# Designing a nanobody against a ParB/Sulfiredoxin domain-containing protein

The target is a bacterial ParB/Sulfiredoxin domain-containing protein.

Target sequence: MRERIEKEKKMPKIPQIIKDVGFDFHWSEEKVWKLEVAITEMDIRELLWHFDVPFLDAKGERYNLTPREMMEHPDEHPEEHTRTLNADMRYPLDIMENKGRWLMLDGLHRLMKAYLNAEKSVRVRIIPRERIPEIVQ

Starting nanobody, numbered sequentially along its chain: EVQLVESGGGLVQAGGSLRLSCAASGSISSVLAVGWYRQAPGKQRVVVASISSLGKLNYSNSVKGRFTISRDNAKNTVYLQMNSLKPEDTAVYYCWLERFFFREYWGQGTQVTVSS

Predicted complex (target, then binder):
């Protein structure tokens, strides 16, 4: 029984593209929020690559919808569109360098809303990789 | 492909008003932004005003309080109401539309000339 449960924990539904770009650790958003990190501004173009990765959910399944598809067809994805419209832009994005790019720890819907408002820069907190032990779960 | 057709330009005395219109052909669903740029003689084309897909309005500092951008979604038309015109507003005004992910479309431009 434990061996079957552990095999199922390998999350067979995670697309390879997410594994290729993603973090190799799990983190707590709450622990990230508790960090004291300065807010700075970043050109939104540094983050738009997220829009071609299936980070969103559709039809009751996880990681099967890209932000690009959702934004191009919002009527087909009302739940994710509503979450985007309701994103609270007062809070900066939390990002970390990973494999040569800035990868979102928290704030994908805020990024999408900023983009839909034609914002050219976004407020970010750049979390140093040395802080990973403080945020892992 | 989207085609943009501007109208409403012309010659006007300083202090006067003009209203520019831009009709878009075809579907403009999934439009990131629509708006107006202008290019004065010998200068770079610069943004004047825009409307985002979520309805956020943006104006350059030089036109705030004098120009008003609006959109009629049923007619696929964007308007620029230009009040209190100055000779410095003399330029070719271009309608502009950005579809998602860096696809831009431009009109051919309409001349606005403001005389003193």
């Amino acid at each position: 029984m434990r061996e079957r449960i552990e095999k199922e924990k390998k999350m067979p539904k995670i697309p390879q593209i997410i594994k290729d770009v993603g973090f190799d650790f799990h983190w707590s958003e709450e622990k990230v929020w508790k960090l004291e990190v300065a807010i700075t501004e970043m050109d939104i173009r540094e983050l738009l690559w997220h829009f071609d990765v299936p980070f969103l959910d559709a039809k009751g399944e996880r990681y099967n919808l890209t932000p690009r598809e959702m934004m191009e067809h919002p009527d087909e994805h009302p739940e994710e569109h509503t979450r985007t419209l309701n994103a609270d832009m007062r809070y900066p994005l939390d990002i970390m360098e990973n494999k040569g790019r800035w990868l979102m720890l928290d704030g994908l819907h805020r990024l999408m809303k900023a983009y839909l408002n034609a914002e050219k820069s976004v407020r970010v907190r750049i979390i140093p990789r040395e802080r990973i032990p403080e945020i892992v779960q | 492909e989207v085609q943009l057709v501007e109208s409403g330009g012309g010659l006007v005395q300083a202090g006067g008003s003009l209203r520019l219109s831009c009709a878009a052909s075809g579907s403009i669903s999934s439009v990131l932004a629509v708006g107006w740029y202008r290019q004065a003689p010998g200068k770079q084309r610069v943004v004047v005003a825009s409307i985002s897909s979520l309805g956020k309005l943006n104006y350059s500092n030089s036109v705030k309080g004098r120009f008003t951008i609006s959109r009629d979604n049923a007619k696929n038309t964007v308007y620029l109401q230009m009040n209190s015109l100055k000779p410095e507003d003399t330029a070719v005004y271009y309608c502009w539309l950005e579809r998602f992910f860096f696809r831009e479309y431009w009109g051919q431009g309409t001349q606005v000339t403001v005389s003193s």

The structures here are computed rather than measured, so read every effect on binding as a prediction.

## CDR2 and CDR3

With the starting nanobody as the reference, what happens when S52→N in CDR2 is combined with F101→I in CDR3? The pair is predicted to diminish binding sharply. In the reference, S52 hydrogen-bonds to target N117, while F101 lies against target F51, R68, M71, E72 and Y115 and makes a backbone hydrogen bond to Y115. The variant has no reliable pose. Losing the broad aromatic ring could be costly, but either mutation may be responsible.

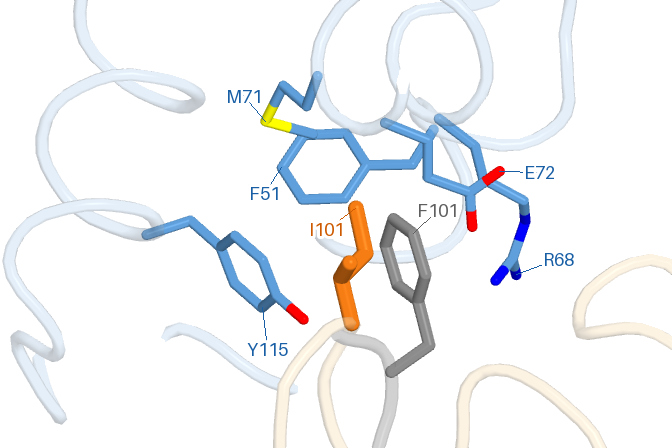
F101→I beside target F51, R68, M71, E72 and Y115, with the old side chain gray, the new one orange and target residues blue. Dashes in these pictures mark polar contacts in a single prediction; only those that persist from model to model count as bonds in the text.

How does S52→T fare alone? It is predicted to leave binding about the same. Threonine retains a hydroxyl, along with the hydrogen bond and packing to target N117. Elsewhere, binder L32 gains contact with target A118, binder K56 loses its salt bridge to target E119, and binder F101 loses contact with target M71 and E72. The reference keeps serine.

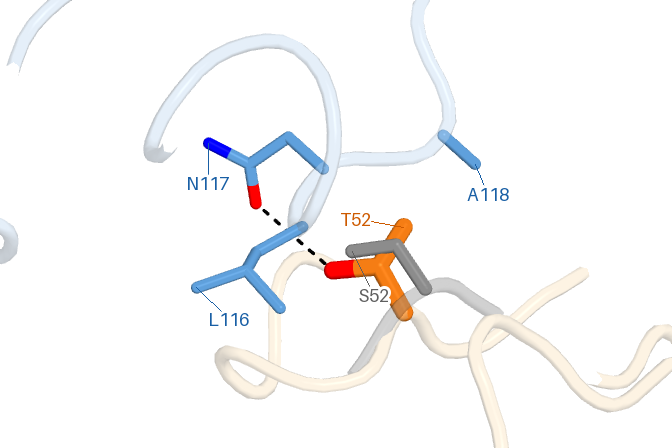
S52→T with target L116, N117 and A118.

Does K56→R in CDR2 make a difference? The variant is expected to bind about as well as the reference. Both long, positively charged side chains rest against target N117 and form a salt bridge with target E119. They appear interchangeable here, and lysine stays.

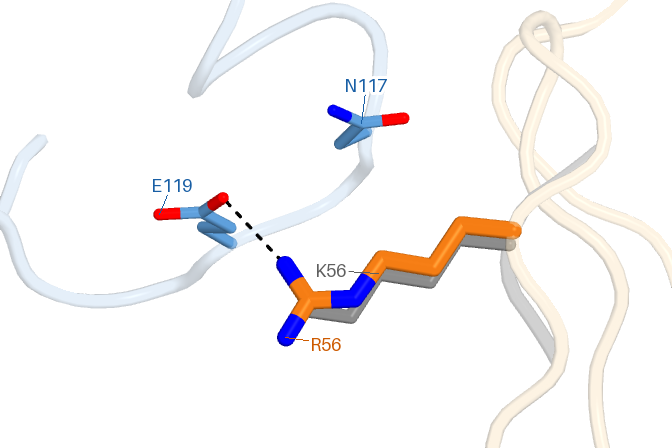
K56→R near target N117 and E119.

## The middle of CDR2, with CDR1 and CDR3

What does L54→Y do in CDR2? This mutation is predicted to make the nanobody bind far more weakly. Leucine nestles against L85, L116 and N117, all helical residues of the target, whereas the tyrosine variant cannot be placed with confidence. A compact aliphatic side chain seems to suit this largely hydrophobic patch better than a large ring with a polar tip.

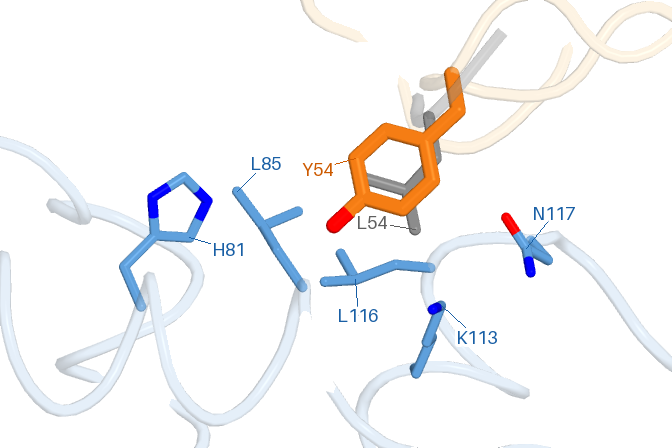
L54→Y among target H81, L85, K113, L116 and N117.

What about L54→T together with K56→S? The result is expected to be a much weaker binder. Short, polar side chains replace both the leucine against target L85 and L116 and the lysine paired with target E119. No dependable pose emerges. Less hydrophobic surface and a missing charge are both plausible causes, and this trial cannot separate them.

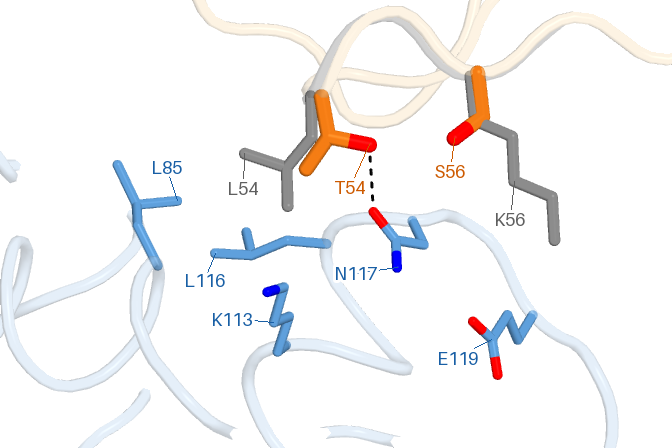
L54→T and K56→S with target L85, K113, L116, N117 and E119.

How does L54→V do alongside R103→K in CDR3? The combination is computed to be strongly unfavorable, and its pose is uncertain. Binder R103 only grazes target E72, and lysine preserves its charge. Suspicion therefore leans toward valine, which is hydrophobic but may be too short to reach target L85 and L116 as leucine does. Neither mutation is tested alone.

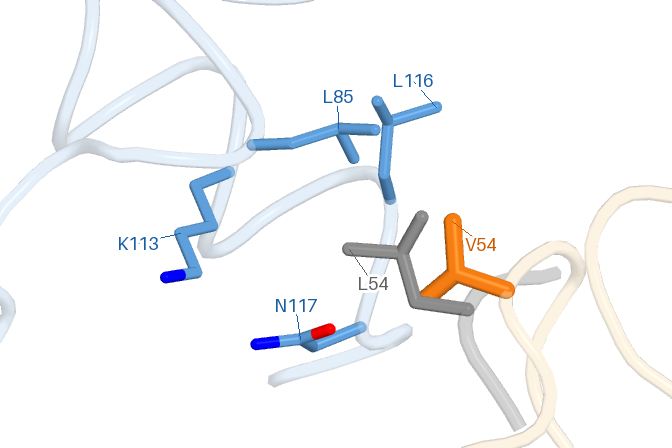
L54→V beside target L85, K113, L116 and N117.

What follows from pairing L32→M in CDR1 with S52→T? A large drop in binding is predicted. In the reference, L32 sits against target Y115 and L116 and S52 bonds to target N117, but the variant has no trustworthy pose. Since S52→T is tolerated alone, methionine or its combination with threonine is the likely cause. A flexible, unbranched chain may fit this surface less well than leucine.

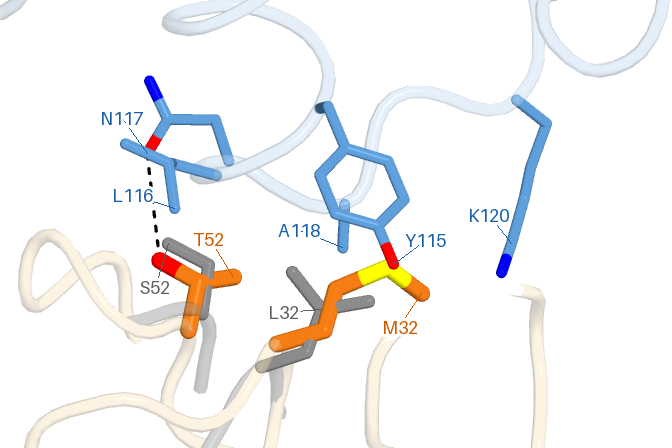
L32→M and S52→T with target Y115, L116, N117, A118 and K120.

And if L54→I accompanies F101→I? This variant is predicted to bind much more weakly, with no convincing pose. Isoleucine branches closer to the backbone than leucine, which could disturb the fit to target L85 and L116. At binder position 101, it lacks the flat ring that spans target F51, R68 and Y115. Both remain hydrophobic, so shape probably matters at one or both sites. The starting design is still the reference.

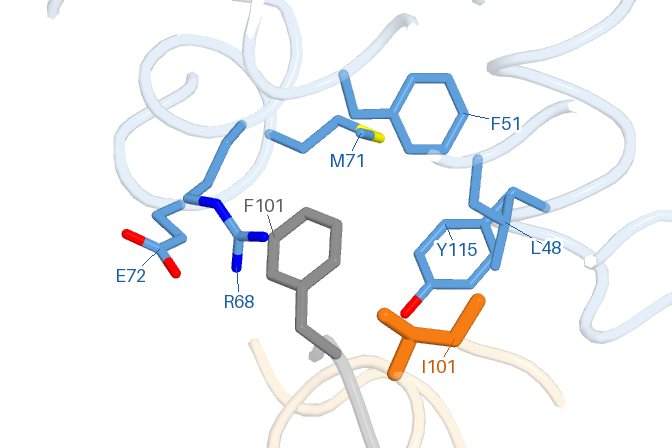
F101→I near target L48, F51, R68, M71, E72 and Y115, with the variant laid onto the earlier design's pose.

## Along the CDR2 loop

What is the effect of S53→V with N58→R, both in CDR2? Together they are predicted to boost binding. Binder position 53 trades a hydrogen bond to the backbone of target L116 for hydrophobic packing against that residue. Binder N58 has no lasting contact, but the longer arginine hydrogen-bonds to the backbone of target N117 and forms a salt bridge with E119 in the adjoining loop. Either change could contribute, and both enter the new reference.

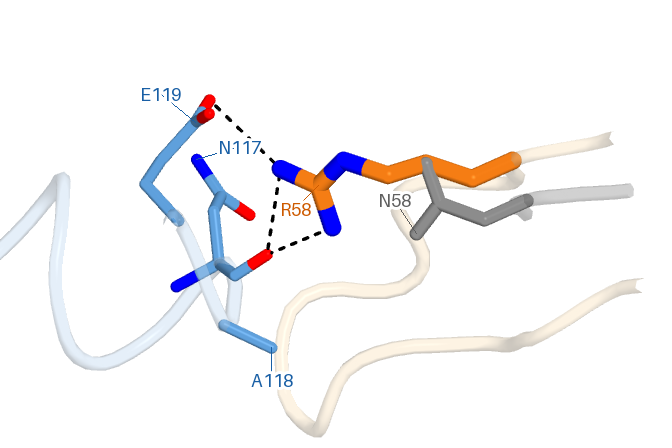
N58→R beside target N117, A118 and E119.

How does the reference respond to S52→L and R58→Y? The double mutant is expected to be a far weaker binder, and its placement is unresolved. Leucine has no hydroxyl to bond with target N117, and tyrosine has no positive charge to pair with target E119. The decline may reflect either loss or both.

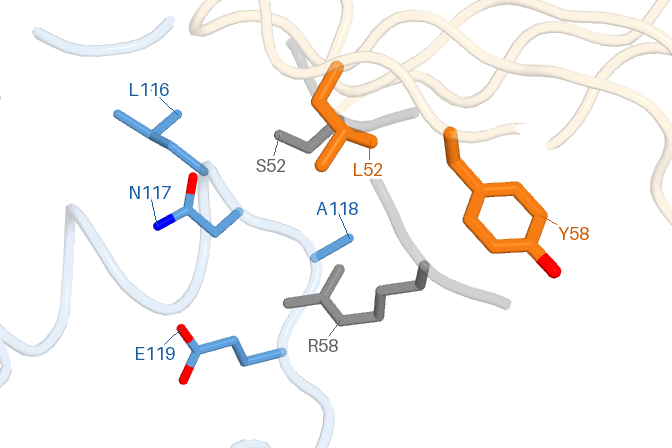
S52→L and R58→Y with target L116, N117, A118 and E119.

Does V53→I change the picture? Predicted binding is essentially unchanged. Isoleucine leans on target L116 just as valine does, and binder F100 picks up contact with target M71. The extra carbon brings no clear benefit, suggesting that valine already covers the useful surface. Valine is retained.

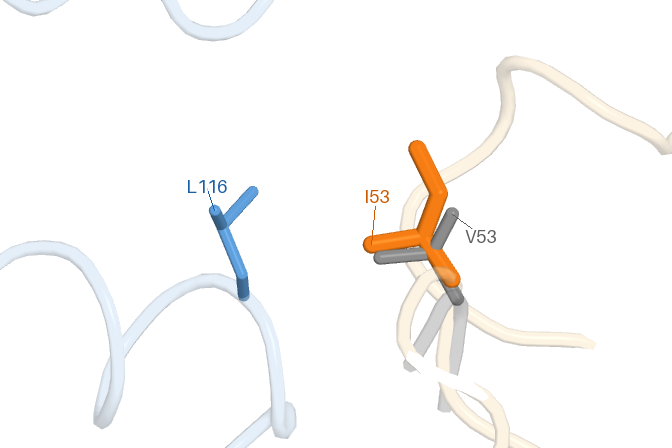
V53→I next to target L116.

## CDR1, CDR3 and the flank of CDR2

What happens with A33→V in CDR1? The nanobody is predicted to bind more tightly. Alanine scarcely reaches A118 in the target's loop, whereas valine packs against it. Two added methyl groups probably fill a small gap next to this nonpolar residue. The mutation is carried forward into the reference.

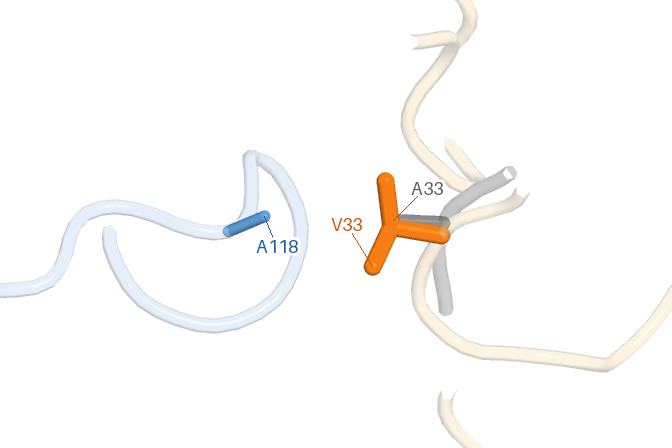
A33→V next to target A118.

What comes of R58→N combined with F101→D? These mutations are computed to be highly unfavorable. Returning to asparagine removes the links to target N117 and E119. Aspartate keeps none of the phenylalanine's contacts, which in this reference are with target F51, R68 and Y115, and a small charged group is probably a poor substitute for the ring. Binder F100 gains a backbone hydrogen bond to target Y115 and binder F102 packs against that tyrosine, but this apparently cannot offset the combined losses.

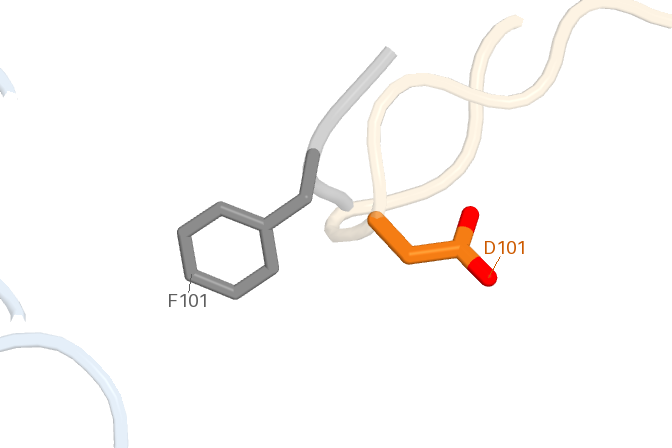
F101→D, with the old binder laid onto the new pose and no target residue close enough to draw.

How do L32→G and R58→I fare together? They are predicted to diminish binding severely, and no credible pose is found. Glycine removes the side chain that covers target Y115 and L116 and may loosen CDR1. Isoleucine cannot reproduce arginine's hydrogen bond to target N117 or its salt bridge to target E119. The share due to each is unknown.

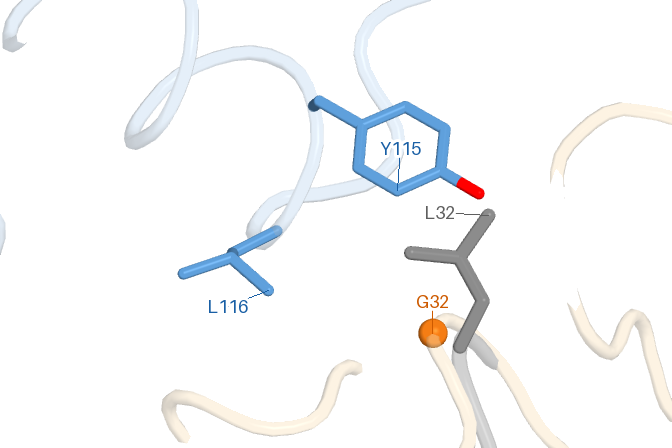
L32→G near target Y115 and L116.

What about L57→I in CDR2 with R103→E in CDR3? This variant is expected to be a stronger binder. Neither position holds a steady contact with the target before or after, and binder F100 even loses its packing against target Y115. The contacts do not explain the gain, and neither mutation can be credited alone. Both join the reference.

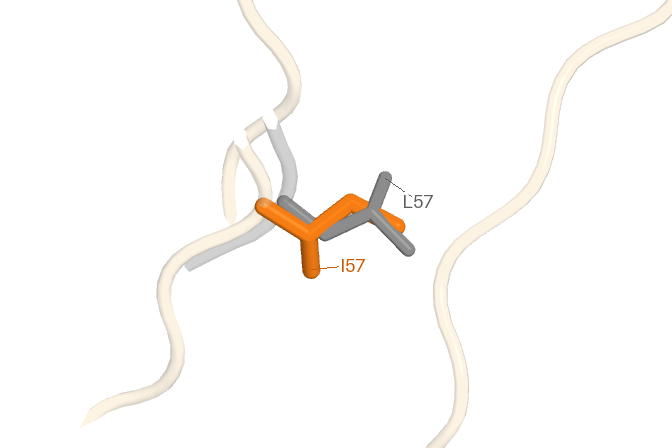
L57→I, with no target residue near enough to be drawn.

## CDR2 and the edge of CDR1

What does L54→Y do when paired with R58→H? The variant is predicted to bind far more weakly. In this model, tyrosine does find a place, hydrogen-bonding to target H81 and packing against target H81, T84, L85, K113 and L116. However, leucine's contact with target N117 disappears, as does the hydrogen bond from binder S52 to that residue. Histidine merely brushes target N117 and E119, where arginine bonds to both. Tyrosine's new contacts may come at the expense of those around target N117, though histidine could also account for part of the decline.

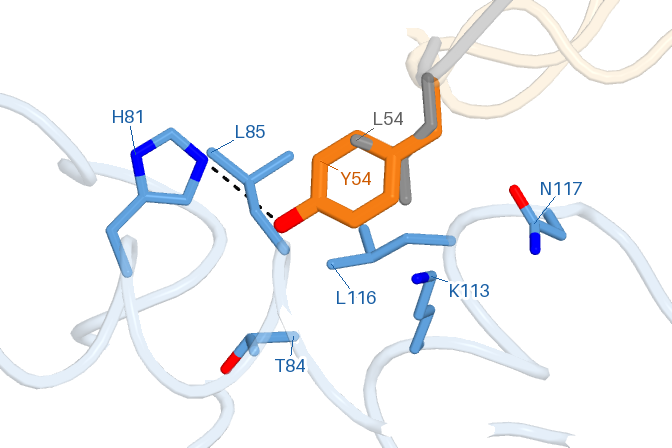
L54→Y among target H81, T84, L85, K113, L116 and N117.

How does V33→L in CDR1 compare with the reference? It is computed to be unfavorable. Leucine still packs against target A118, so the contacts alone do not explain the difference. With valine favored over both alanine and leucine, the likely reading is that this spot suits an intermediate size. Valine stays.

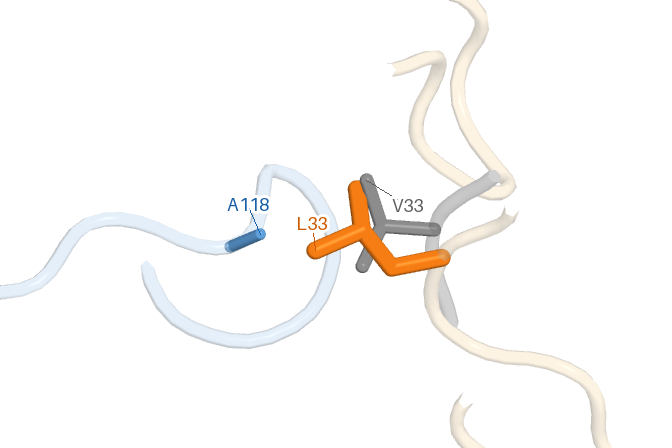
V33→L beside target A118.

What is the effect of R58→L alone? The mutation is predicted to diminish binding. Leucine makes no persistent contact with the target, giving up both the hydrogen bond to the N117 backbone and the salt bridge to E119. This single substitution supports the inference that arginine's reach and charge help in their own right, and the reference keeps it.

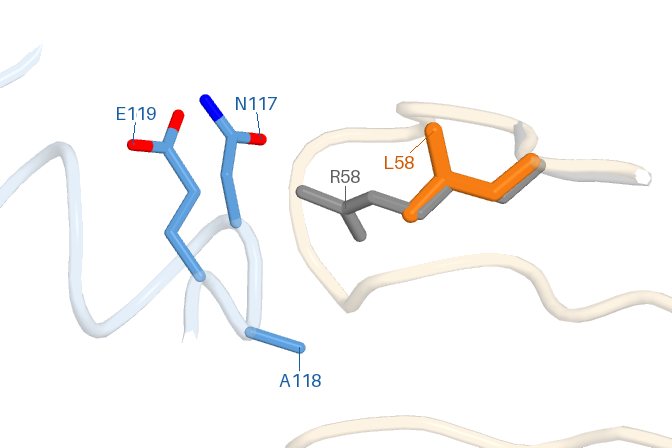
R58→L near target N117, A118 and E119.

## What this target wants from a binder

The best design carries A33→V, S53→V, L57→I, N58→R and R103→E. It is predicted to bind far more tightly than the starting nanobody, with a confidently modeled interface.

Final sequence: EVQLVESGGGLVQAGGSLRLSCAASGSISSVLVVGWYRQAPGKQRVVVASISVLGKIRYSNSVKGRFTISRDNAKNTVYLQMNSLKPEDTAVYYCWLERFFFEEYWGQGTQVTVSS

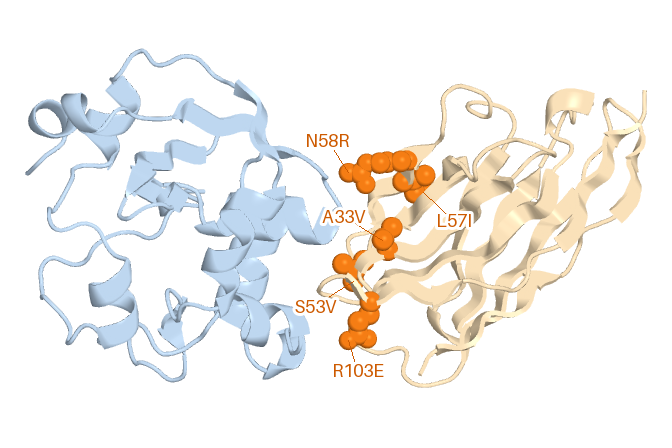
The whole final complex, with the target pale blue, the binder pale orange and side chains that differ from the start as orange spheres.

The predictions favor a binder that surrounds target residues Y115 to E119, where a helix gives way to a loop. Binder L32, V53 and L54 supply aliphatic packing around target L116, and binder V33 meets target A118. Leucine is the best-supported choice at binder positions 32 and 54, although most replacements come with a second mutation. Position 53 accepts valine or isoleucine, while position 33 prefers valine.

The favored polar contacts come from a small hydroxyl side chain at binder position 52 for target N117, lysine or arginine at 56 for target E119, and arginine at 58 for both. In CDR3, F101 covers target F51, R68 and Y115, flanked by F100 on target M71, E72 and L116 and by F102 on target R45 and L48. Those two flanking rings are never varied, and the benefit of binder I57 with E103 remains unexplained.

Taken singly, the predictions argue against tyrosine at binder position 54 and leucine at 33 or 58. They also discourage combinations that remove the hydroxyl at 52, the charge at 56 or the ring at 101. Overall, they favor closely fitted hydrophobic side chains that leave the bonds to target N117 and E119 intact.